User: The target is the catalytic domain of a D-isomer specific 2-hydroxyacid dehydrogenase from Thiohalomonas denitrificans.

Target sequence: MAMNVMVVDAGYLAGEADFPALEADRFGWSQYGETPVAEVPERCWRSHIVVTAATPLDAATLDALPKLKMVAVAGGECAHIDIEAAQSRGVAVCHVPETHPHKPADAERICHETVANINAFLRGEERNRVC

Starting nanobody: QVQLVESGGGLVQPGGRLRLSCAASGFTTNNYEMQWYRQSPGTERELVAAILWNLGYTDYGDSVKGRFTISRDNAKTTVYLEMNSLKPEDTATYYCSAFVGRREYWGRGTQVTVSS

This is the structural model for those sequences.
């Protein structure tokens, strides 16, 4: 079964950079420029991996995402993620240390490292884990 | 222990209808997705329909949109698949599955055969 990745707020990245393809043979990849918090359940209820630069994921939102296995933070800051709620629900959280999505110079690294974190997760490896 | 039991499969003529049921037990949370998949010999399983239990969002495979309807009965923890305007290409084993606590569970399947 192919993993589905949803990028909820690609437009928050200040630079013009693309996420590289995953190394997996089959996967779903969708993205939005922005996602209001109230729309996250409707857009992501079938997602296994959610990529977020700034869109909050609180406990109630995580409870509406029954397939969610991993949150990939597109940047270094994780304050928008309820880490305790993710941990208690068995949801992995990764980030890209020492980067800022609003800095154009960081955009390429954020995109490449986010995909590297996802690839590691799919291999059963820990990379840049917050929890 | 989570268990899923499908019923309602059978032989039907083209243009006919069937209703599949999936009775679920052993769920420890209300945060789950119920799904119908189907598989013909020599093919990969394909999504037929899905429903997010708490919020009622639904999704359908392209080949069944407008003909099949997924629904739920909260009191019985049962999911239904109403299949209308059945075609020979709908012939498959239909599997109920559930995604509960980020884990996936499967039933044994029920055969649907559409033949004139």

Where is the site?

Advisor: It centres on the target's helical P41, E42 and L62 to A64, and the adjoining loop residues W45, R46 and L65 to K67. The structures and binding effects here are all a model's predictions, not measurements. Numbering is sequential along each chain. Substituted positions always belong to the nanobody, and the residues they contact to the target.

User: In CDR2, L52 packs against target W45 and P66, and Y57 against P41, E42 and W45. CDR3's F99 rests on K67. How do L52F, Y57W and F99W look for binding?

Advisor: Poor; predicted binding deteriorates, so the starting design remains the running best. The mutant has no dependable pose. Enlarging three interface side chains at once may crowd the site.

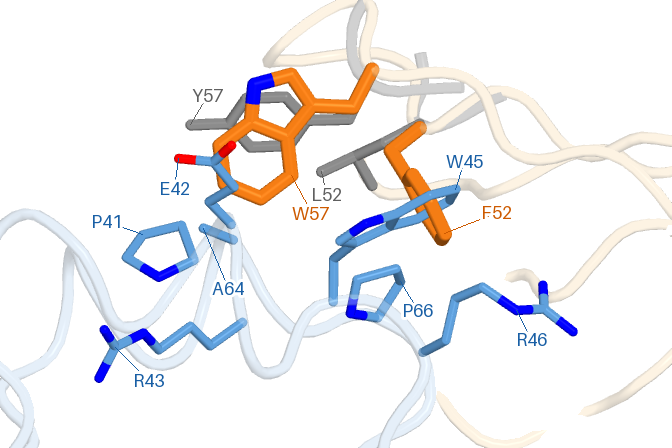
Y57W and L52F laid onto the earlier pose near target P41, W45 and P66, with old side chains gray, new ones orange and target residues blue. Each close-up shows one of several predicted models, with close polar atoms joined by dashes; the text counts only contacts that most of the models share.

User: Could Y32V with Y57F strengthen binding? Y32, in CDR1, only grazes target P66, while Y57 covers P41, E42 and W45.

Advisor: Yes, the pair is predicted to boost binding, and becomes the running best. V32 makes no lasting contact, and F57 keeps the tyrosine's partners. The ring apparently packs without needing a hydroxyl, but the contacts don't explain the gain.

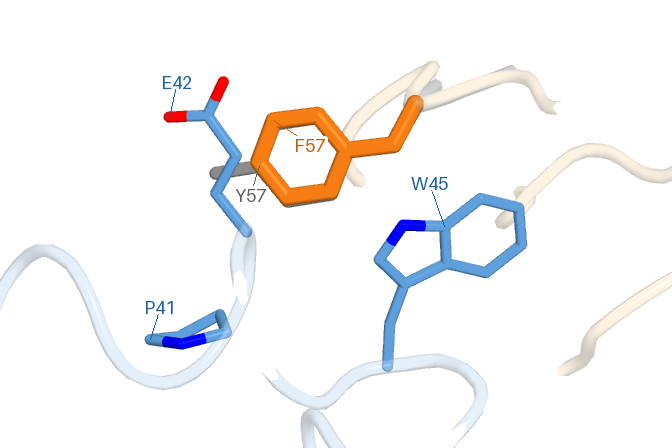
Y57F beside target P41, E42 and W45.

User: Help me understand how L52Q, N54S and R102N affect recognition. L52 lies on target W45 and P66, and N54 has no steady partner. CDR3's R102 hydrogen-bonds to the backbone of L62, L65 and L68 and packs against V91.

Advisor: Predicted recognition improves greatly, and all three are carried forward. Q52 keeps the packing and adds a hydrogen bond to the A64 backbone, S54 brushes D63, and N102 hydrogen-bonds to K69. The nanobody's N31 now bonds to the L62 and L65 backbone, and its E33 gains packing on P66, though its Q35 and Y37 lose their contacts. Removing the long arginine may free that backbone for N31, but no substitution is isolated.

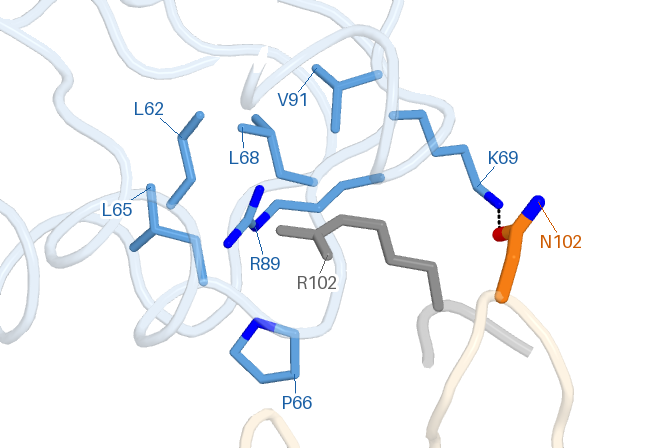
R102N near target L62, L65, L68 and K69.

User: Characterise the outcome of E33Y, Q52M and T58I. CDR1's E33 forms salt bridges with target R46 and K67, Q52 bonds to the A64 backbone, and CDR2's T58 skims W45.

Advisor: Impaired binding is predicted, so the running best stands. Y33 packs and hydrogen-bonds to K67 but cannot form salt bridges, M52 packs without the A64 bond, and I58 still only skims W45. The nanobody's N31 also loses its backbone bonds. Extra packing seems a poor exchange for these polar contacts.

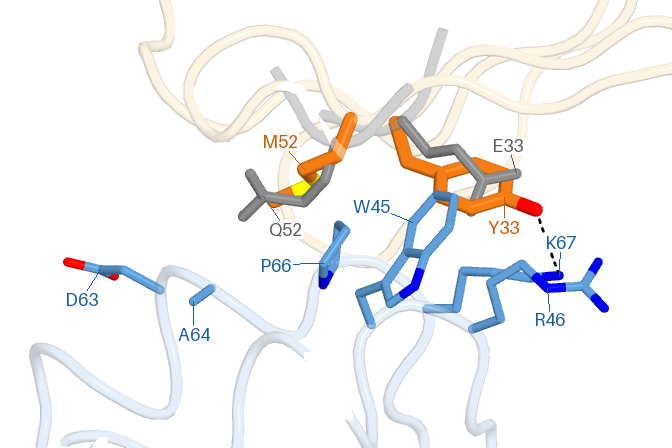
E33Y and Q52M among target W45, R46, A64 and K67.

User: How do the reversions V32Y, Q52L and N102R look? V32 sits at the fringe of target P66, Q52 bonds to A64, and N102 to K69.

Advisor: Very poor; modelled binding deteriorates sharply. Y32 only grazes P66, and L52 lacks the A64 bond. R102 reclaims the L62, L65 and L68 backbone while the nanobody's N31 loses its bonds to L62 and L65, supporting the idea that the two compete.

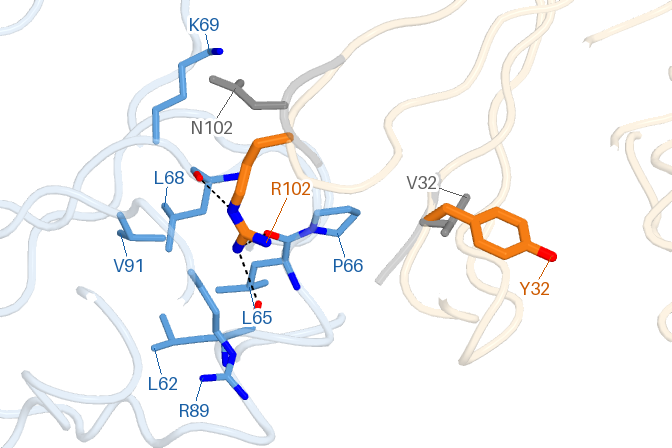
N102R and V32Y near target L62, L65, P66 and K69.

User: Could I51T, L55W and F57L, all in CDR2, boost binding? I51 hardly reaches target W45, L55 rests on P41, and F57 spans P41, E42 and W45.

Advisor: No, they are predicted to reduce it greatly, leaving no reliable pose. Losing the ring at 57 while adding bulk at 55 may spoil the fit around P41.

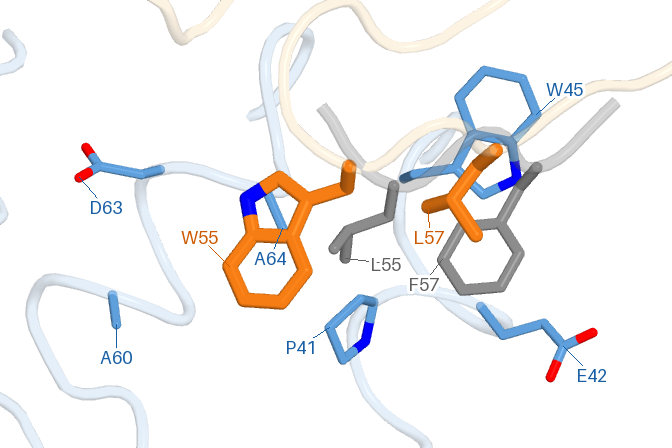
F57L and L55W near target P41, E42 and W45.

User: What do N31H, I51L and F57T do to recognition? N31 bonds to the target's L62 and L65 backbone and packs against D63 and P66. I51 skims W45, and F57 covers the P41 patch.

Advisor: Predicted recognition suffers badly, and the placement becomes uncertain. Histidine may not reproduce the amide's hydrogen-bond geometry, and threonine offers much less packing surface than phenylalanine.

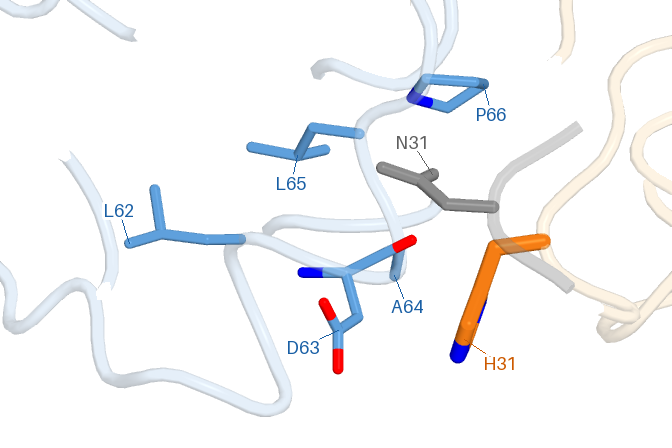
N31H beside target L62 to P66.

User: Characterise N31Y, E33Y and L55F. The original residues hold the target's L62 and L65 backbone, the R46 and K67 charges, and P41, respectively.

Advisor: Severely impaired binding is expected, with no trustworthy pose. Two polar anchors give way to bulky rings. The earlier E33Y mutant kept a pose, so the changes at 31 or 55 probably add to the damage.

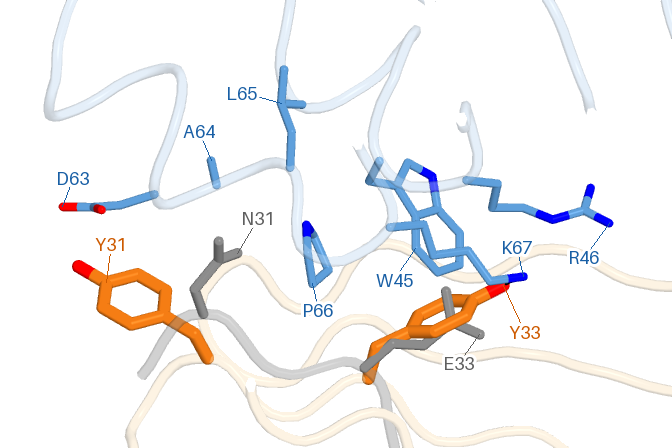
E33Y and N31Y near target R46, L65, P66 and K67.

User: How do V32I, F57L and D59G look? V32 grazes target P66, F57 spans P41, E42 and W45, and CDR2's D59 packs against W45 and forms a salt bridge with R46.

Advisor: Very poor; predicted binding falls steeply, with no settled pose. Trimming both 57 and 59 plausibly leaves W45 with too little to pack against.

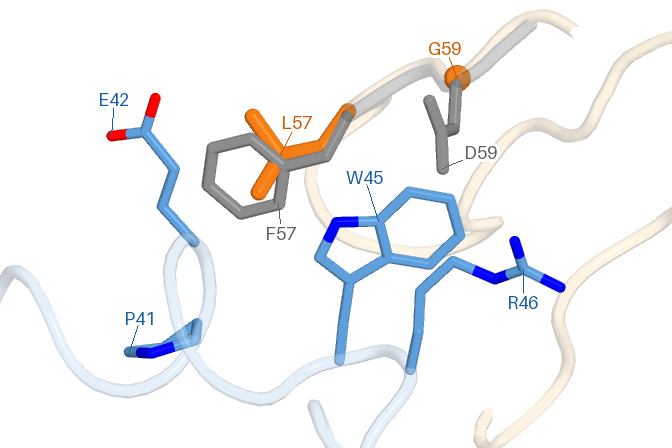
F57L and D59G laid onto the earlier pose beside target P41, E42, W45 and R46.

User: Could L55M, D59V and E104D strengthen binding? L55 touches target P41, D59 contacts W45 and pairs with R46, and CDR3's E104 has no regular partner.

Advisor: Yes, the prediction improves, making this mutant the running best. M55 stays on P41, D104 remains uninvolved, and V59 packs against W45 and R46. The salt bridge at 59 is therefore dispensable here, perhaps because valine suits the indole and the arginine's aliphatic stem. The gain belongs to the three together.

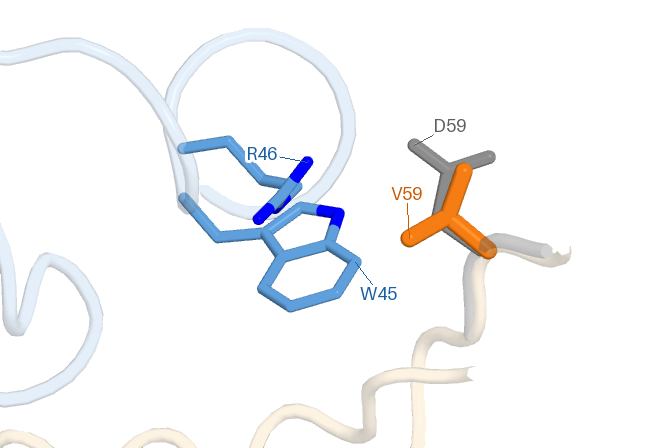
D59V beside target W45 and R46.

User: Help me understand F57L, T58P and F99Y. F57 contacts target P41, E42 and W45, T58 skims W45, and F99 lies against P66 and K67.

Advisor: Recognition suffers in the prediction, so the running best is unchanged. L57 keeps P41 and W45 but loses E42, and P58 remains peripheral. Y99 keeps its packing and adds a hydrogen bond to K69. The smaller side chain at 57, or proline constraining the backbone, may outweigh that bond.

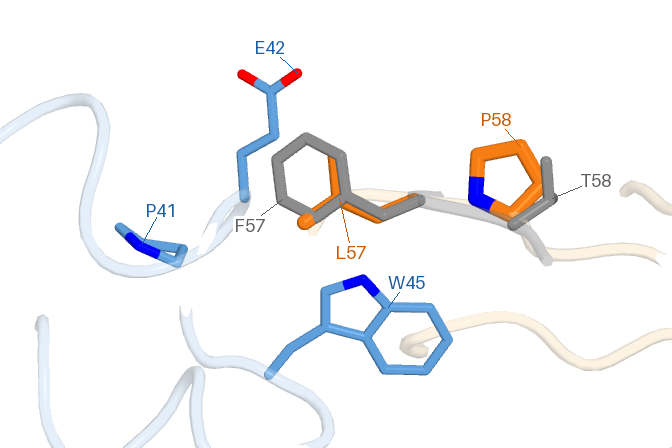
F57L and T58P near target P41, E42 and W45.

User: Characterise N31Y with V32W. N31 holds the target's L62 and L65 backbone, and V32 just reaches P66.

Advisor: Greatly impaired binding is predicted, and no convincing pose emerges. Two neighbouring large rings may not fit where a small amide approaches the target backbone.

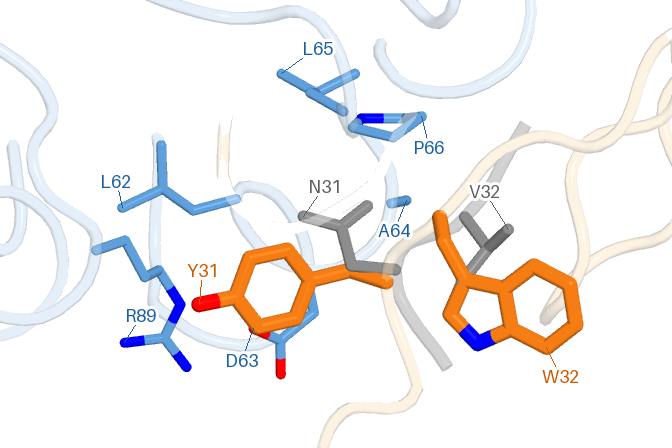
N31Y and V32W near target L62 to P66 and R89.

User: How do N31H, I51R and V59T look? N31 bonds to target L62 and L65, I51 brushes W45, and V59 packs against W45 and R46.

Advisor: Very poor; computed binding drops sharply and the pose is unresolved. The lost amide is again a suspect, although arginine at the normally inward-facing position 51 could also disturb CDR2.

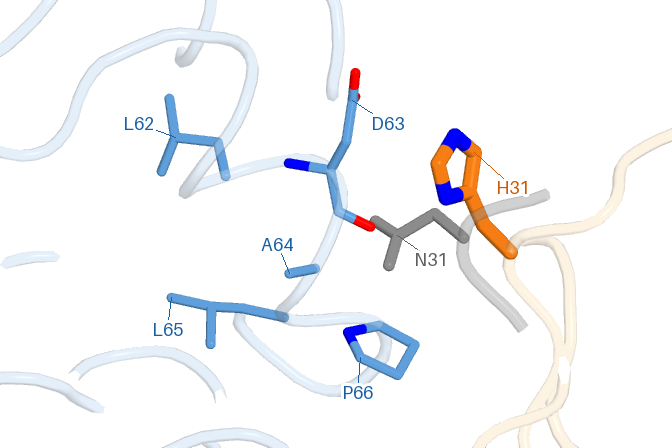
N31H against target L62, D63, L65 and P66.

User: Could N31D with F57Y boost binding? N31 bonds to the target's L62 and L65 backbone, and F57 covers P41, E42 and W45.

Advisor: No, a large reduction is predicted. The pose shifts, D31 merely grazes P66, and the nanobody's E33 and A50 lose packing. Y57 keeps the same partners, which points more toward position 31. Aspartate matches asparagine in size but cannot donate hydrogen bonds to backbone carbonyls, and target D63 may repel it.

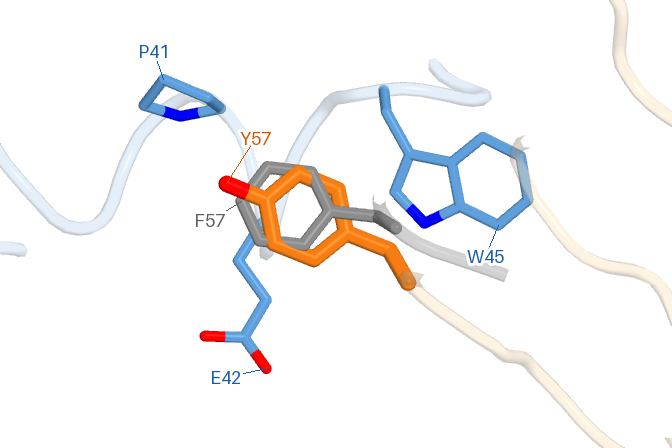
F57Y beside target P41, E42 and W45.

User: What about recognition with N31D and A50W? N31 has those same backbone bonds, and CDR2's A50 sits against target W45.

Advisor: Modelled recognition suffers heavily, this time without a credible pose. Besides the missing donor at 31, a tryptophan may collide with W45 where only a methyl group sat.

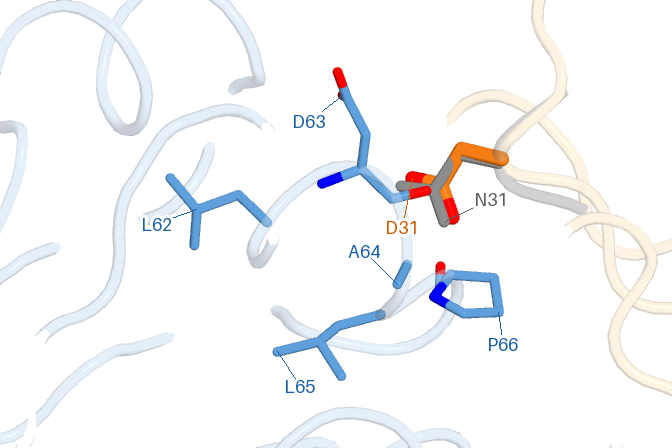
N31D laid onto the earlier pose near target L62 to P66.

User: Characterise N31A with S54T. N31 bonds to target L62 and L65, while S54 lightly touches D63.

Advisor: Strongly impaired binding is predicted, with no dependable placement. Alanine brings neither bulk nor charge and S54T is a modest change, so losing the amide's hydrogen bonds is the likeliest cause.

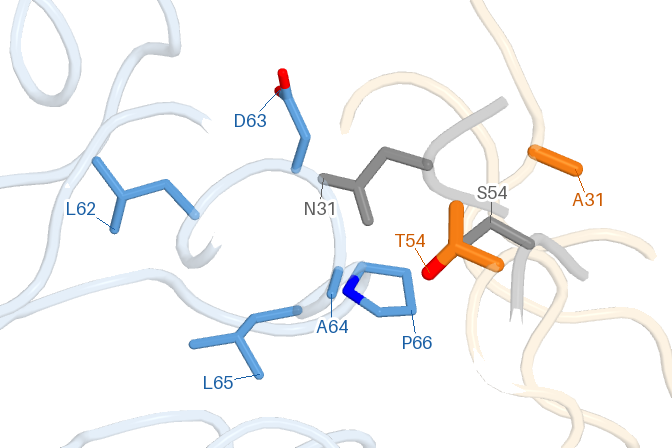
N31A and S54T laid onto the earlier pose near target L62, D63 and L65.

User: How do N30L, V32A and F99Y look? CDR1's N30 has no steady contact, V32 grazes target P66, and F99 packs against P66 and K67.

Advisor: Unremarkable, with predicted binding about unchanged, so the running best stays. L30 and A32 remain peripheral, Y99 again bonds to K69, and the nanobody's E33 loses its P66 packing. Tyrosine seems tolerated at 99, which shifts suspicion for the earlier loss toward F57L or T58P.

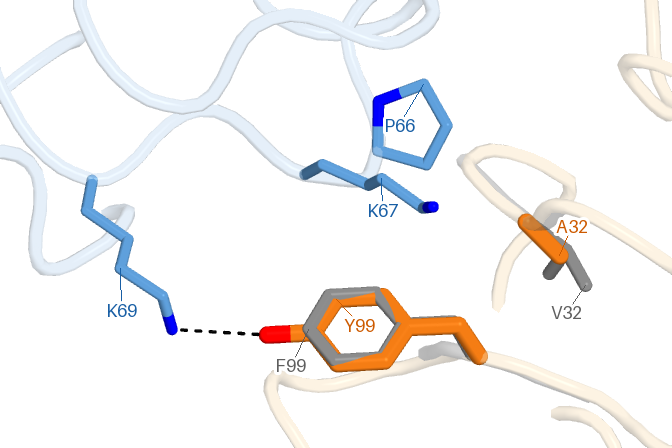
F99Y and V32A near target P66, K67 and K69.

User: Could V32G with N102M boost binding? V32 borders target P66, and N102 hydrogen-bonds to K69.

Advisor: No, binding is expected to weaken greatly. G32 still grazes P66, and M102 packs against K69 without a hydrogen bond. The nanobody's N31 loses both backbone bonds, and its E33 slips off P66. Glycine may loosen CDR1, or methionine may disturb the fit nearby.

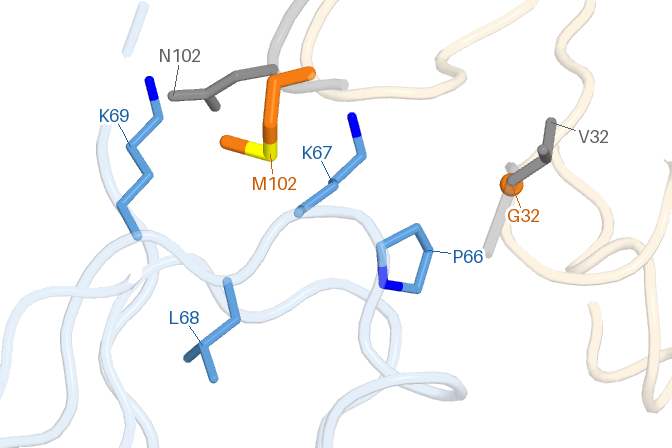
N102M and V32G near target P66 to K69.

User: Which design is best overall?

Advisor: The mutant carrying Y32V, L52Q, N54S, L55M, Y57F, D59V, R102N and E104D. It is predicted to bind far better than the start, with a confidently modelled interface.

Final sequence: QVQLVESGGGLVQPGGRLRLSCAASGFTTNNVEMQWYRQSPGTERELVAAIQWSMGFTVYGDSVKGRFTISRDNAKTTVYLEMNSLKPEDTATYYCSAFVGNRDYWGRGTQVTVSS

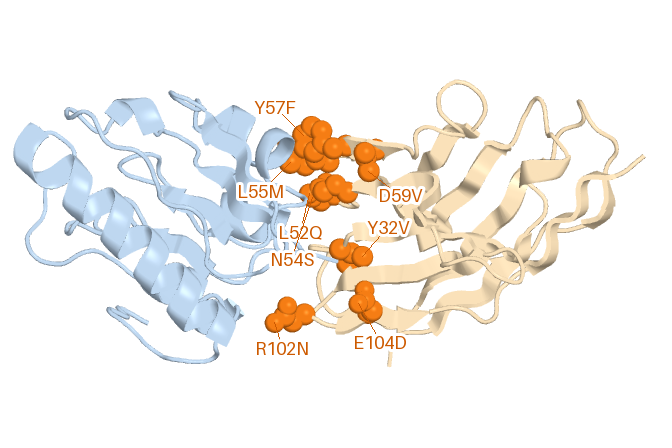
The final complex, with the target pale blue, the nanobody pale orange and side chains differing from the start as orange spheres.

User: What does this target want from a binder?

Advisor: The predictions favor precise polar contacts beside a packed surface around target W45. Nanobody N31 bonds to the L62 and L65 backbone, and every mutant replacing it fares far worse, though always with other substitutions present. They also favor a carboxylate at 33 for target R46 and K67, glutamine at 52 for the A64 backbone, and a short amide at 102 for K69.

For packing, they favor phenylalanine at 57 over P41, E42 and W45, small A50 and V59 against W45, methionine or leucine at 55 on P41, and an aromatic ring at 99 against P66 and K67. They argue against replacing the polar anchors with hydrophobic residues, shrinking 57, adding large rings at 31, 50 or 55, and restoring an arginine at 102 that may compete with N31.